# Editing a minibinder against a clostridial DUF6664 protein

The target was a DUF6664 domain-containing protein from Clostridia.

Target sequence: MKSLFSENDIVLPEWLGNLLEKVDRDTVQELLAEHEEYQTFCAKRKELMNQYPVIETLLEDIGEVRISEQEHQAVLEYFQVRDKIENKERLYHYLYGHIHCYEYMKKIGVIKHENQ

Starting binder sequence: SRTEDLVRRLLAYFARANGFSPSELRRMEERARDPLVSVVEKLERGESLSDEDEDVLAFLEAMAQSMLAFPSRRFRRRFRGER

Predicted structure:
Amino acid sequence: MKSLFSENDIVLPEWLGNLLEKVDRDTVQELLAEHEEYQTFCAKRKELMNQYPVIETLLEDIGEVRISEQEHQAVLEYFQVRDKIENKERLYHYLYGHIHCYEYMKKIGVIKHENQ
Amino acid sequence: SRTEDLVRRLLAYFARANGFSPSELRRMEERARDPLVSVVEKLERGESLSDEDEDVLAFLEAMAQSMLAFPSRRFRRRFRGER
């Protein structure tokens, strides 16, 4: 996948970028609506951002920033929570992208239905 | 054409990722390539899709979703200290 759309070989077509954005947005909406653990991680991320404004400053990539030991720990916790969020999204994309593709392949006769 | 090449590469990628046999890939190309090319060209031109295009679009969306499963470079980290 990455070699197909690497920054050196192929420019991502606008239609594909739009489709990826739509699918990503739809996934986030589904996870927020139906998955309690995902909701919890997103709430924690929001809480950390609200309590420790330094996190936003660091994410904006603006020069040098001095941080306290407490702020450093909050930044570490923020990234741990962000990784958990991304892992949930990645798993959802993997499972449902493949499930839906297999359903289409069965529909058009590329692969056999489970019941003959 | 450029669109045909892209569609061929997407199908080959999907077939490899899911372990489809050469005969299954051949059937994918025979049955899905031209419909996919038609829908992609409409998307490129900003044209409306027909009801008949709906299943093809759903398949294209599913392939796009499977591409998001490995998003590390496209969703790059924002914290400089970790890179």

Nothing was measured in a laboratory: every structure and outcome was a computational prediction.

## Round 1: R31K and E44M

Both edits lay in binder helix 2, where R31 hydrogen-bonded to the backbone of target I108 and G109, and E44 to target W15. Binding was examined for the R31K/E44M variant, and the prediction was parity with the starting design, which remained the parent sequence, the best design so far.

K31 rested against target I108 and V110, and M44 against target W15, without the hydrogen bonds. Those bonds therefore seemed dispensable while packing remained.

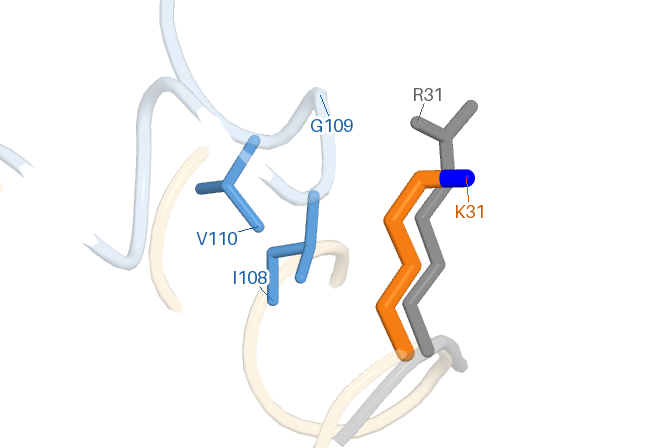
R31K is shown beside target I108, G109 and V110, with the old side chain gray, the new one orange and target residues blue. Each close-up shows one of several predicted models, with close polar atoms joined by dashes; the description keeps to bonds found in a majority of the models.

## Round 2: E24H and A69R

E24 in binder helix 2 grazed target V110 and I111, while A69 in helix 3 lay against target H93 and Y94. The complex bearing E24H and A69R was predicted to be no tighter or looser than that of the parent sequence, and neither edit was kept.

H24 stayed peripheral, and R69 retained only target Y94. Binder F70 moved from target Y94 to R90, and binder R76 formed a salt bridge with target E86. This edge of the interface apparently could rearrange around a long side chain.

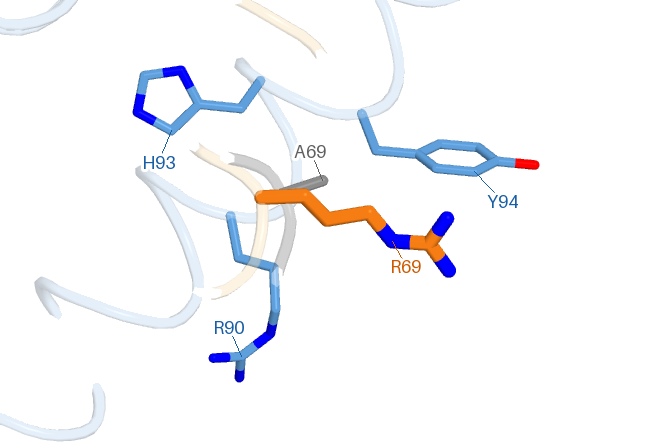
A69R is shown with target R90, H93 and Y94.

## Round 3: F14Y and L57D

F14 in binder helix 1 contacted target C101, and L57 in helix 3 only brushed target L19. The binder was modified through F14Y and L57D, and its predicted affinity fell sharply. Both edits were discarded.

The variant could not be placed reliably on the target, so no new contacts could explain the loss. Burying a hydroxyl or putting a charge near nonpolar residues can be costly, and either edit might have been responsible.

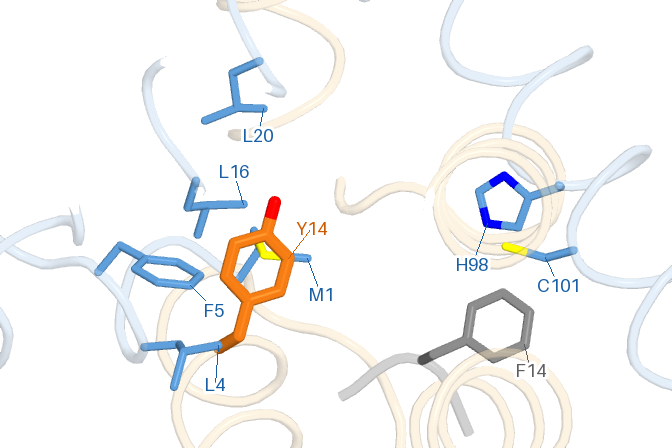
F14Y is shown with the variant laid onto the earlier pose, near target residues including L4, F5, H98 and C101.

## Round 4: Q65H

Q65 in binder helix 3 sat among target V23, H93, Y96 and G97 and hydrogen-bonded to target T27. After Q65H, the binder was predicted to bind more tightly, and the variant became the parent sequence.

H65 kept those packing partners, added target Y92, and hydrogen-bonded to target H93 instead of T27. Binder A62 and A64 gained contacts with target G97 and V23, respectively, although binder E44 lost its hydrogen bond to target W15. The flat imidazole ring probably suited this aromatic patch better than a flexible amide did.

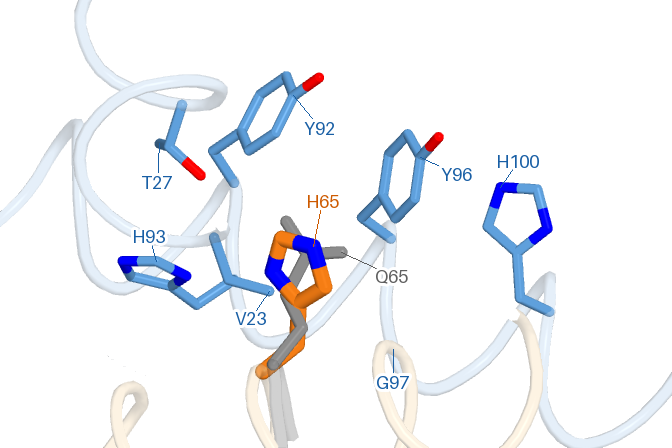
Q65H is shown among target V23, T27, Y92, H93, Y96, G97 and H100.

## Round 5: S66Y and S72P

In the parent sequence, S66 in helix 3 had no consistent target partner, and S72 in the following loop grazed target E7. With S66Y and S72P, the computed result was tighter binding, and both edits were carried forward.

Y66 lay against target Y94, G97 and H98, while P72 made no lasting contact. Binder H65 lost its contact with target G97, and binder F79 with target D24. Tyrosine plausibly filled space that serine had left empty, but proline might also have helped by stiffening the loop, and their contributions were not separated.

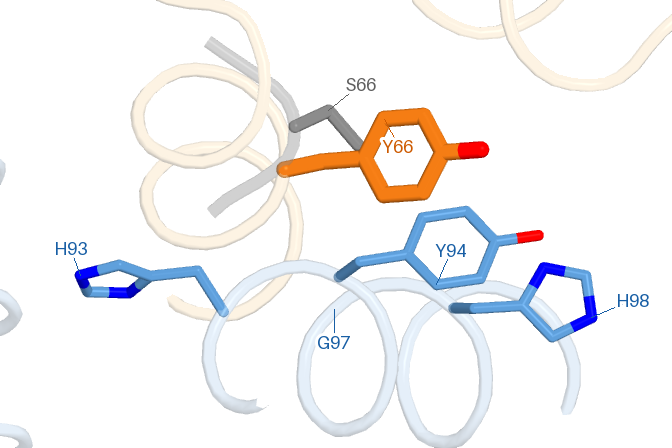
S66Y is shown with target H93, Y94, G97 and H98.

## Round 6: F79V

F79, in the binder's C-terminal loop, had no stable contact with the target. Should the binder carry F79V, its affinity was expected to hold steady, so the parent sequence was retained.

V79 likewise found no partner. Binder E24 replaced F20 against target I111, and binder F75 left target L20. The aromatic ring at position 79 appeared to contribute little.

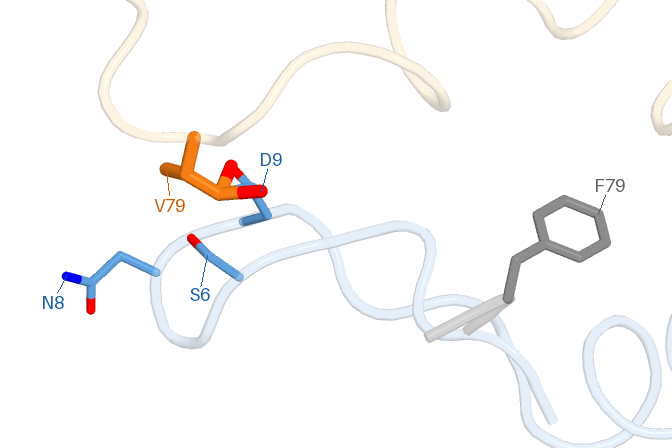
F79V is shown near target S6, N8 and D9, with the old binder laid onto the new pose.

## Round 7: D55Y and L68S

In binder helix 3, D55 touched target Y104 and formed a salt bridge with target K107, while L68 contacted target L20, D24 and H93. When the D55Y/L68S variant was examined, its predicted binding was about level with the parent sequence. Neither edit was adopted.

Y55 leaned on target K107 without a salt bridge. S68 lost target L20, kept H93 and hydrogen-bonded to D24. The new polar bond may have offset lost packing, or the two edits may have offset each other.

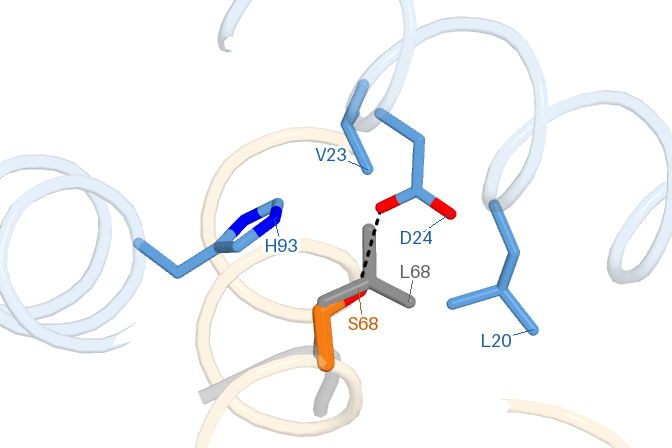
L68S is shown with target L20, V23, D24 and H93.

## Round 8: F59L and A64M

Also in binder helix 3, F59 nestled against target C101, Y104 and M105, and A64 against target L19 and V23. The complex bearing F59L and A64M was predicted to be looser than that of the parent sequence, and the pair was dropped.

L59 no longer reached target C101, whereas M64 added target L16 and L20, and binder R83 gained a salt bridge with target D24. Additional contacts thus did not ensure a better fit. Losing the aromatic ring, crowding the alanine site, or both could have caused the decline.

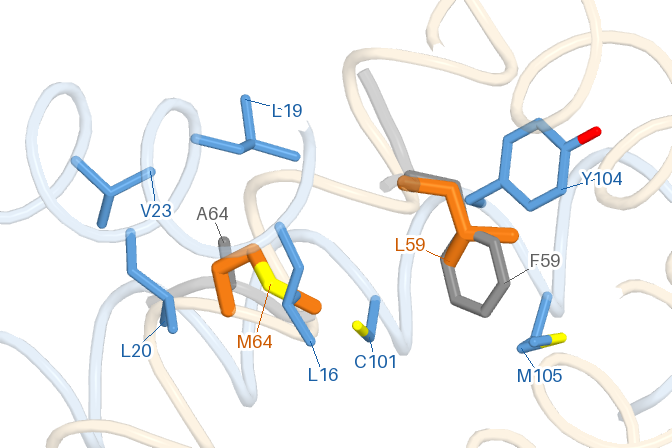
A64M and F59L are shown with target L16, L19, L20, V23, C101, Y104 and M105.

## Round 9: E44L and R83E

E44 in binder helix 2 rested on target W15, and the binder's terminal R83 skimmed target R45. It was through E44L and R83E that the binder was altered, and its computed affinity held steady. The parent sequence stood.

L44 still met target W15, and E83 had no regular partner. The pose shifted: binder L60 gained target L19, while losses included the contact of binder L43 with target W15. As with methionine earlier, a nonpolar residue at position 44 offered no evident advantage.

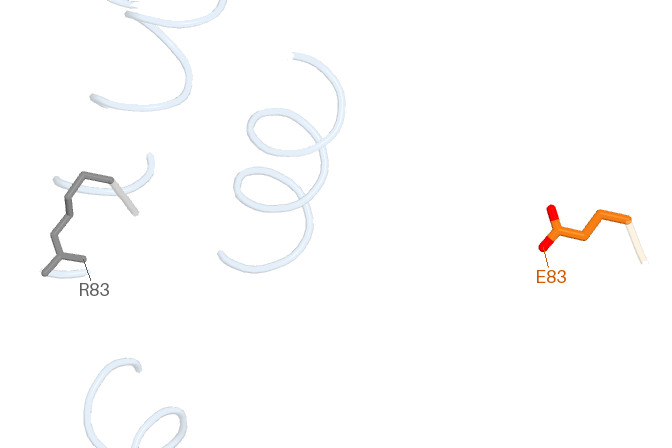
R83E is shown with the old binder laid onto the new pose and no target residue close enough to draw.

## Round 10: L6I and Y13F

In binder helix 1, L6 touched target P13 and W15, while Y13 had no persistent target contact. After L6I and Y13F, the binder was expected to bind more tightly, and both edits entered the parent sequence.

I6 added target F5, and F13 reached target L4. Binder L60 gained target L19, although binder L43 and D55 lost some packing. Altered branching and removal of a hydroxyl probably improved the match to the target's nonpolar N-terminal residues, but neither edit was tested alone.

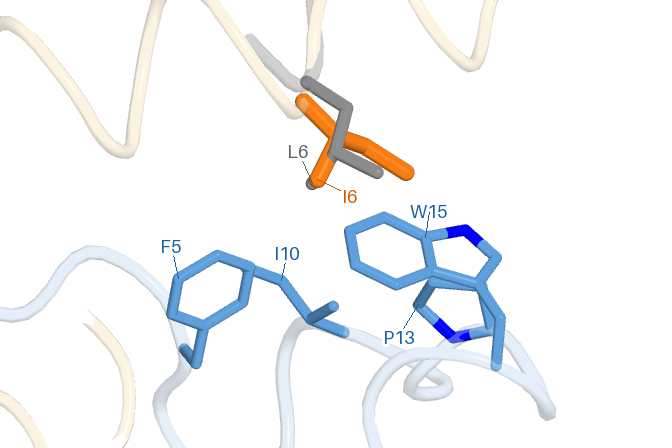
L6I is shown with target F5, I10, P13 and W15.

## Round 11: F79V and E82R

In the binder's terminal loop, F79 still lacked a firm contact, while E82 formed a salt bridge with target R82. For F79V with E82R, modelled binding was much like that of the parent sequence, which was kept.

V79 touched target D24, and the new arginine had no stable partner. Since charge reversal removed the salt bridge at no apparent cost, that pairing was probably exposed and weak.

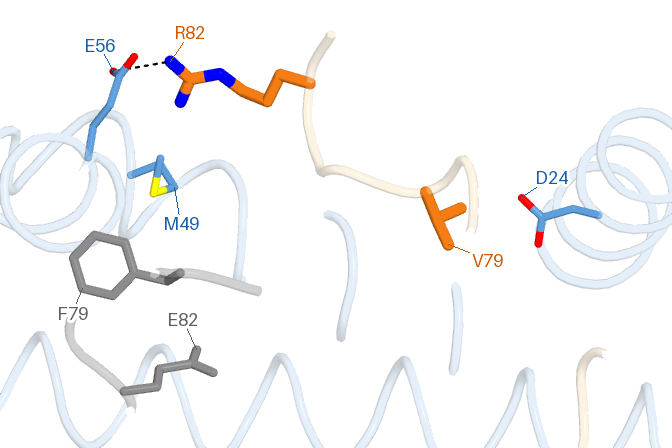
F79V and E82R are shown with target D24, M49 and E56, the old binder laid onto the new pose.

## Round 12: E61M and A64Y

In binder helix 3, E61 formed a salt bridge with target K22 and touched target V23, while A64 faced target L19 and V23. Were the binder to carry E61M and A64Y, its affinity was predicted to fall steeply. Both were rejected.

M61 contacted target L19 and V23 without the salt bridge, and Y64 met target L16, L19 and L20. Binder I6 lost target F5 and W15, and binder F14 lost target Y102. Both variants that enlarged A64 had fared worse, suggesting that bulk there disturbed the fit, although the missing salt bridge could also have mattered.

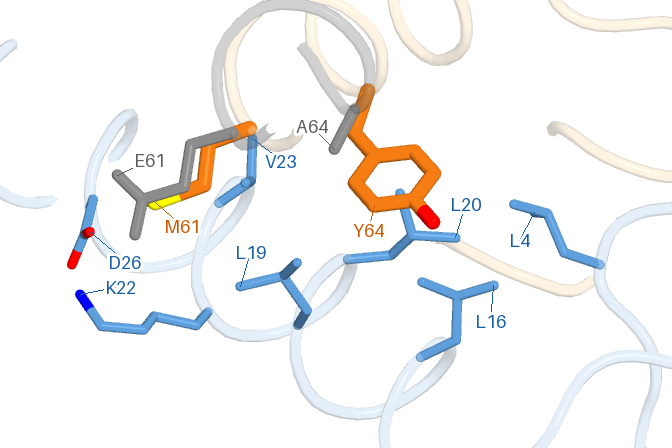
A64Y and E61M are shown with target residues including L16, L19, L20, K22 and V23.

## Round 13: R27K and R80H

R27 in binder helix 2 lay against target V110 and hydrogen-bonded to its backbone, while R80 in the binder's terminal loop had no settled contact. Examination of the R27K/R80H variant gave predicted parity with the parent sequence, and neither edit was retained.

K27 kept the packing but not the hydrogen bond, H80 remained unengaged, and binder I6 lost target F5. As with R31K, a bond to this target loop seemed optional.

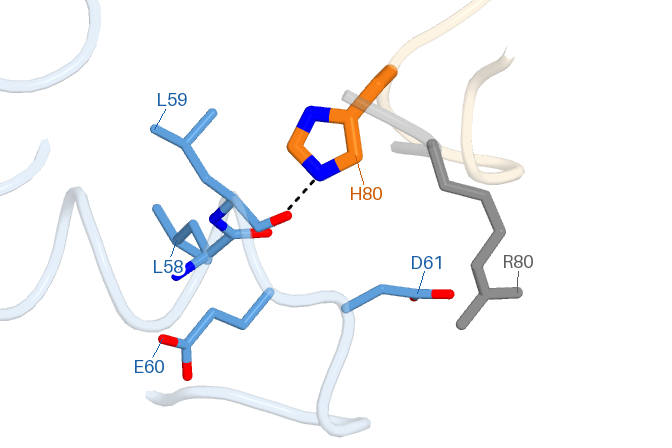
R80H is shown with target L58, L59, E60 and D61.

## Round 14: A32F and R76T

A32 in binder helix 2 lightly touched target Y104 and I108, and binder loop residue R76 sat near the like charge of target R90. The complex bearing A32F and R76T was predicted to be far looser, and the parent sequence was left unchanged.

F32 pressed against target Y104, M105, I108 and V110, while T76 had no lasting contact. Despite some gains elsewhere, binder F14 and N18 lost their packing against target Y102, as did binder R27 against target V110. Relieving charge repulsion would ordinarily help, so wedging by the new ring was the likelier cause, though it was not isolated.

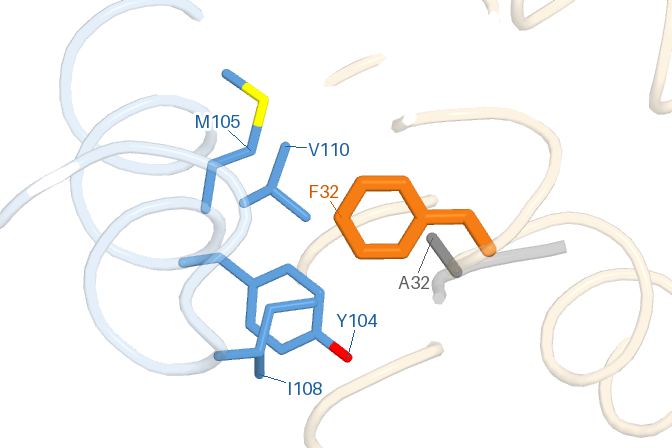
A32F is shown with target Y104, M105, I108 and V110.

## Round 15: V40D

V40 in binder helix 2 lay against target W15. The binder was modified through V40D alone, and its predicted affinity dropped greatly. The edit was discarded.

D40 still touched target W15 and even hydrogen-bonded to it, but amid other rearrangements binder I6 lost target W15 and binder L60 lost target L19. The hydrogen bond probably could not repay the cost of stripping water from a carboxylate in this hydrophobic cluster.

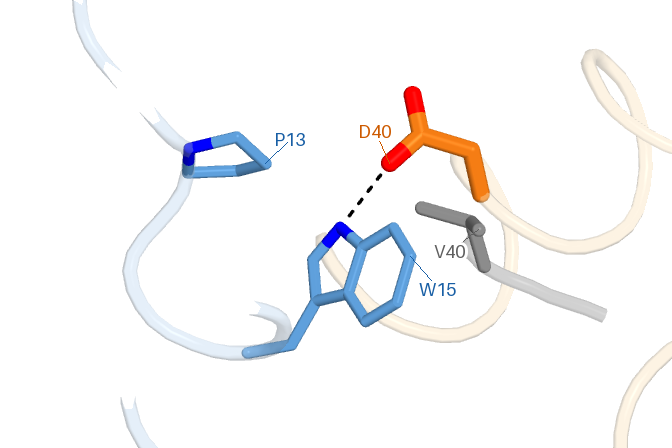
V40D is shown with target P13 and W15.

## Round 16: F59L and A69Y

In binder helix 3, F59 contacted target C101, Y104 and M105, and A69 contacted target H93 and Y94. After F59L and A69Y, the binder was expected to bind more loosely, and neither edit was kept.

L59 retained the same partners, while Y69 exchanged target H93 for R90. Binder I6 lost target F5, and binder F14 and N18 lost target Y102. F59L had now featured in two losses, whereas position 69 had tolerated arginine. This suggested, without proving, that leucine filled the site less well than phenylalanine.

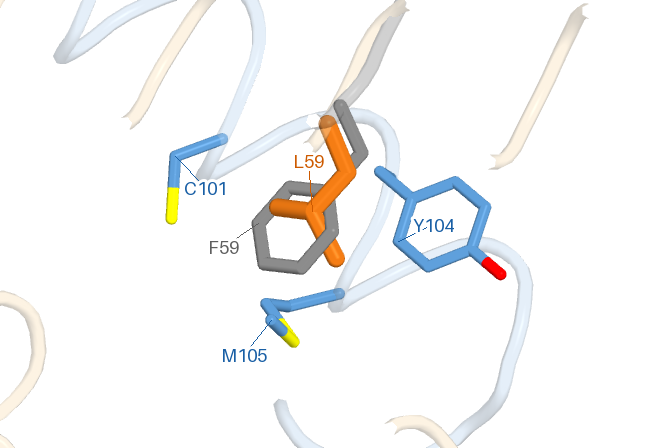
F59L is shown with target C101, Y104 and M105.

## The resulting design

The best design carried L6I, Y13F, Q65H, S66Y and S72P. Its predicted binding was far better than that of the starting design, and its interface was modelled with confidence.

Final binder sequence: SRTEDIVRRLLAFFARANGFSPSELRRMEERARDPLVSVVEKLERGESLSDEDEDVLAFLEAMAHYMLAFPPRRFRRRFRGER

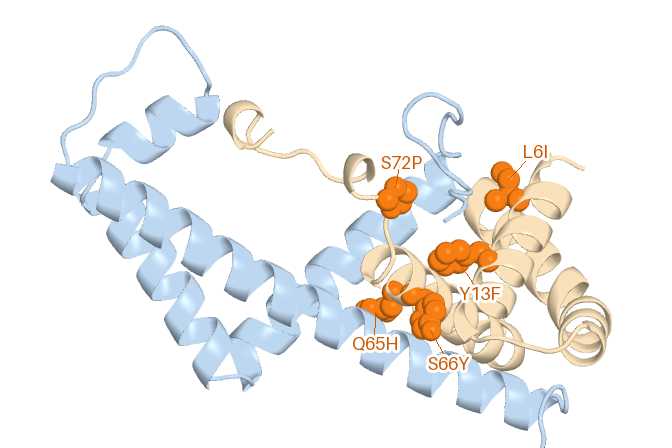
The whole final complex is shown with the target pale blue, the binder pale orange and the side chains that differ from the start as orange spheres.

## What this target wants from a binder

The predictions favored an interface built around binder helix 3, with rings at selected positions: histidine at 65 beside target H93 and Y96, tyrosine at 66 against target Y94 and H98, and phenylalanine at 59 against target C101, Y104 and M105. Of these, only H65 was tested alone. They also favored nonpolar side chains at binder positions 6, 13 and 40, covering target L4, F5, P13 and W15.

The clearest thing to avoid was a negative charge at binder position 40. Paired edits further argued for keeping binder A32 and A64 small and, less certainly, for preserving F14, L57 and E61. Binder positions 27, 31 and 44 and the tail from 79 onward tolerated the edits tried, without predicted gain. Overall, the predictions favored side chains that fitted the available space and matched its polarity over those that merely added contacts.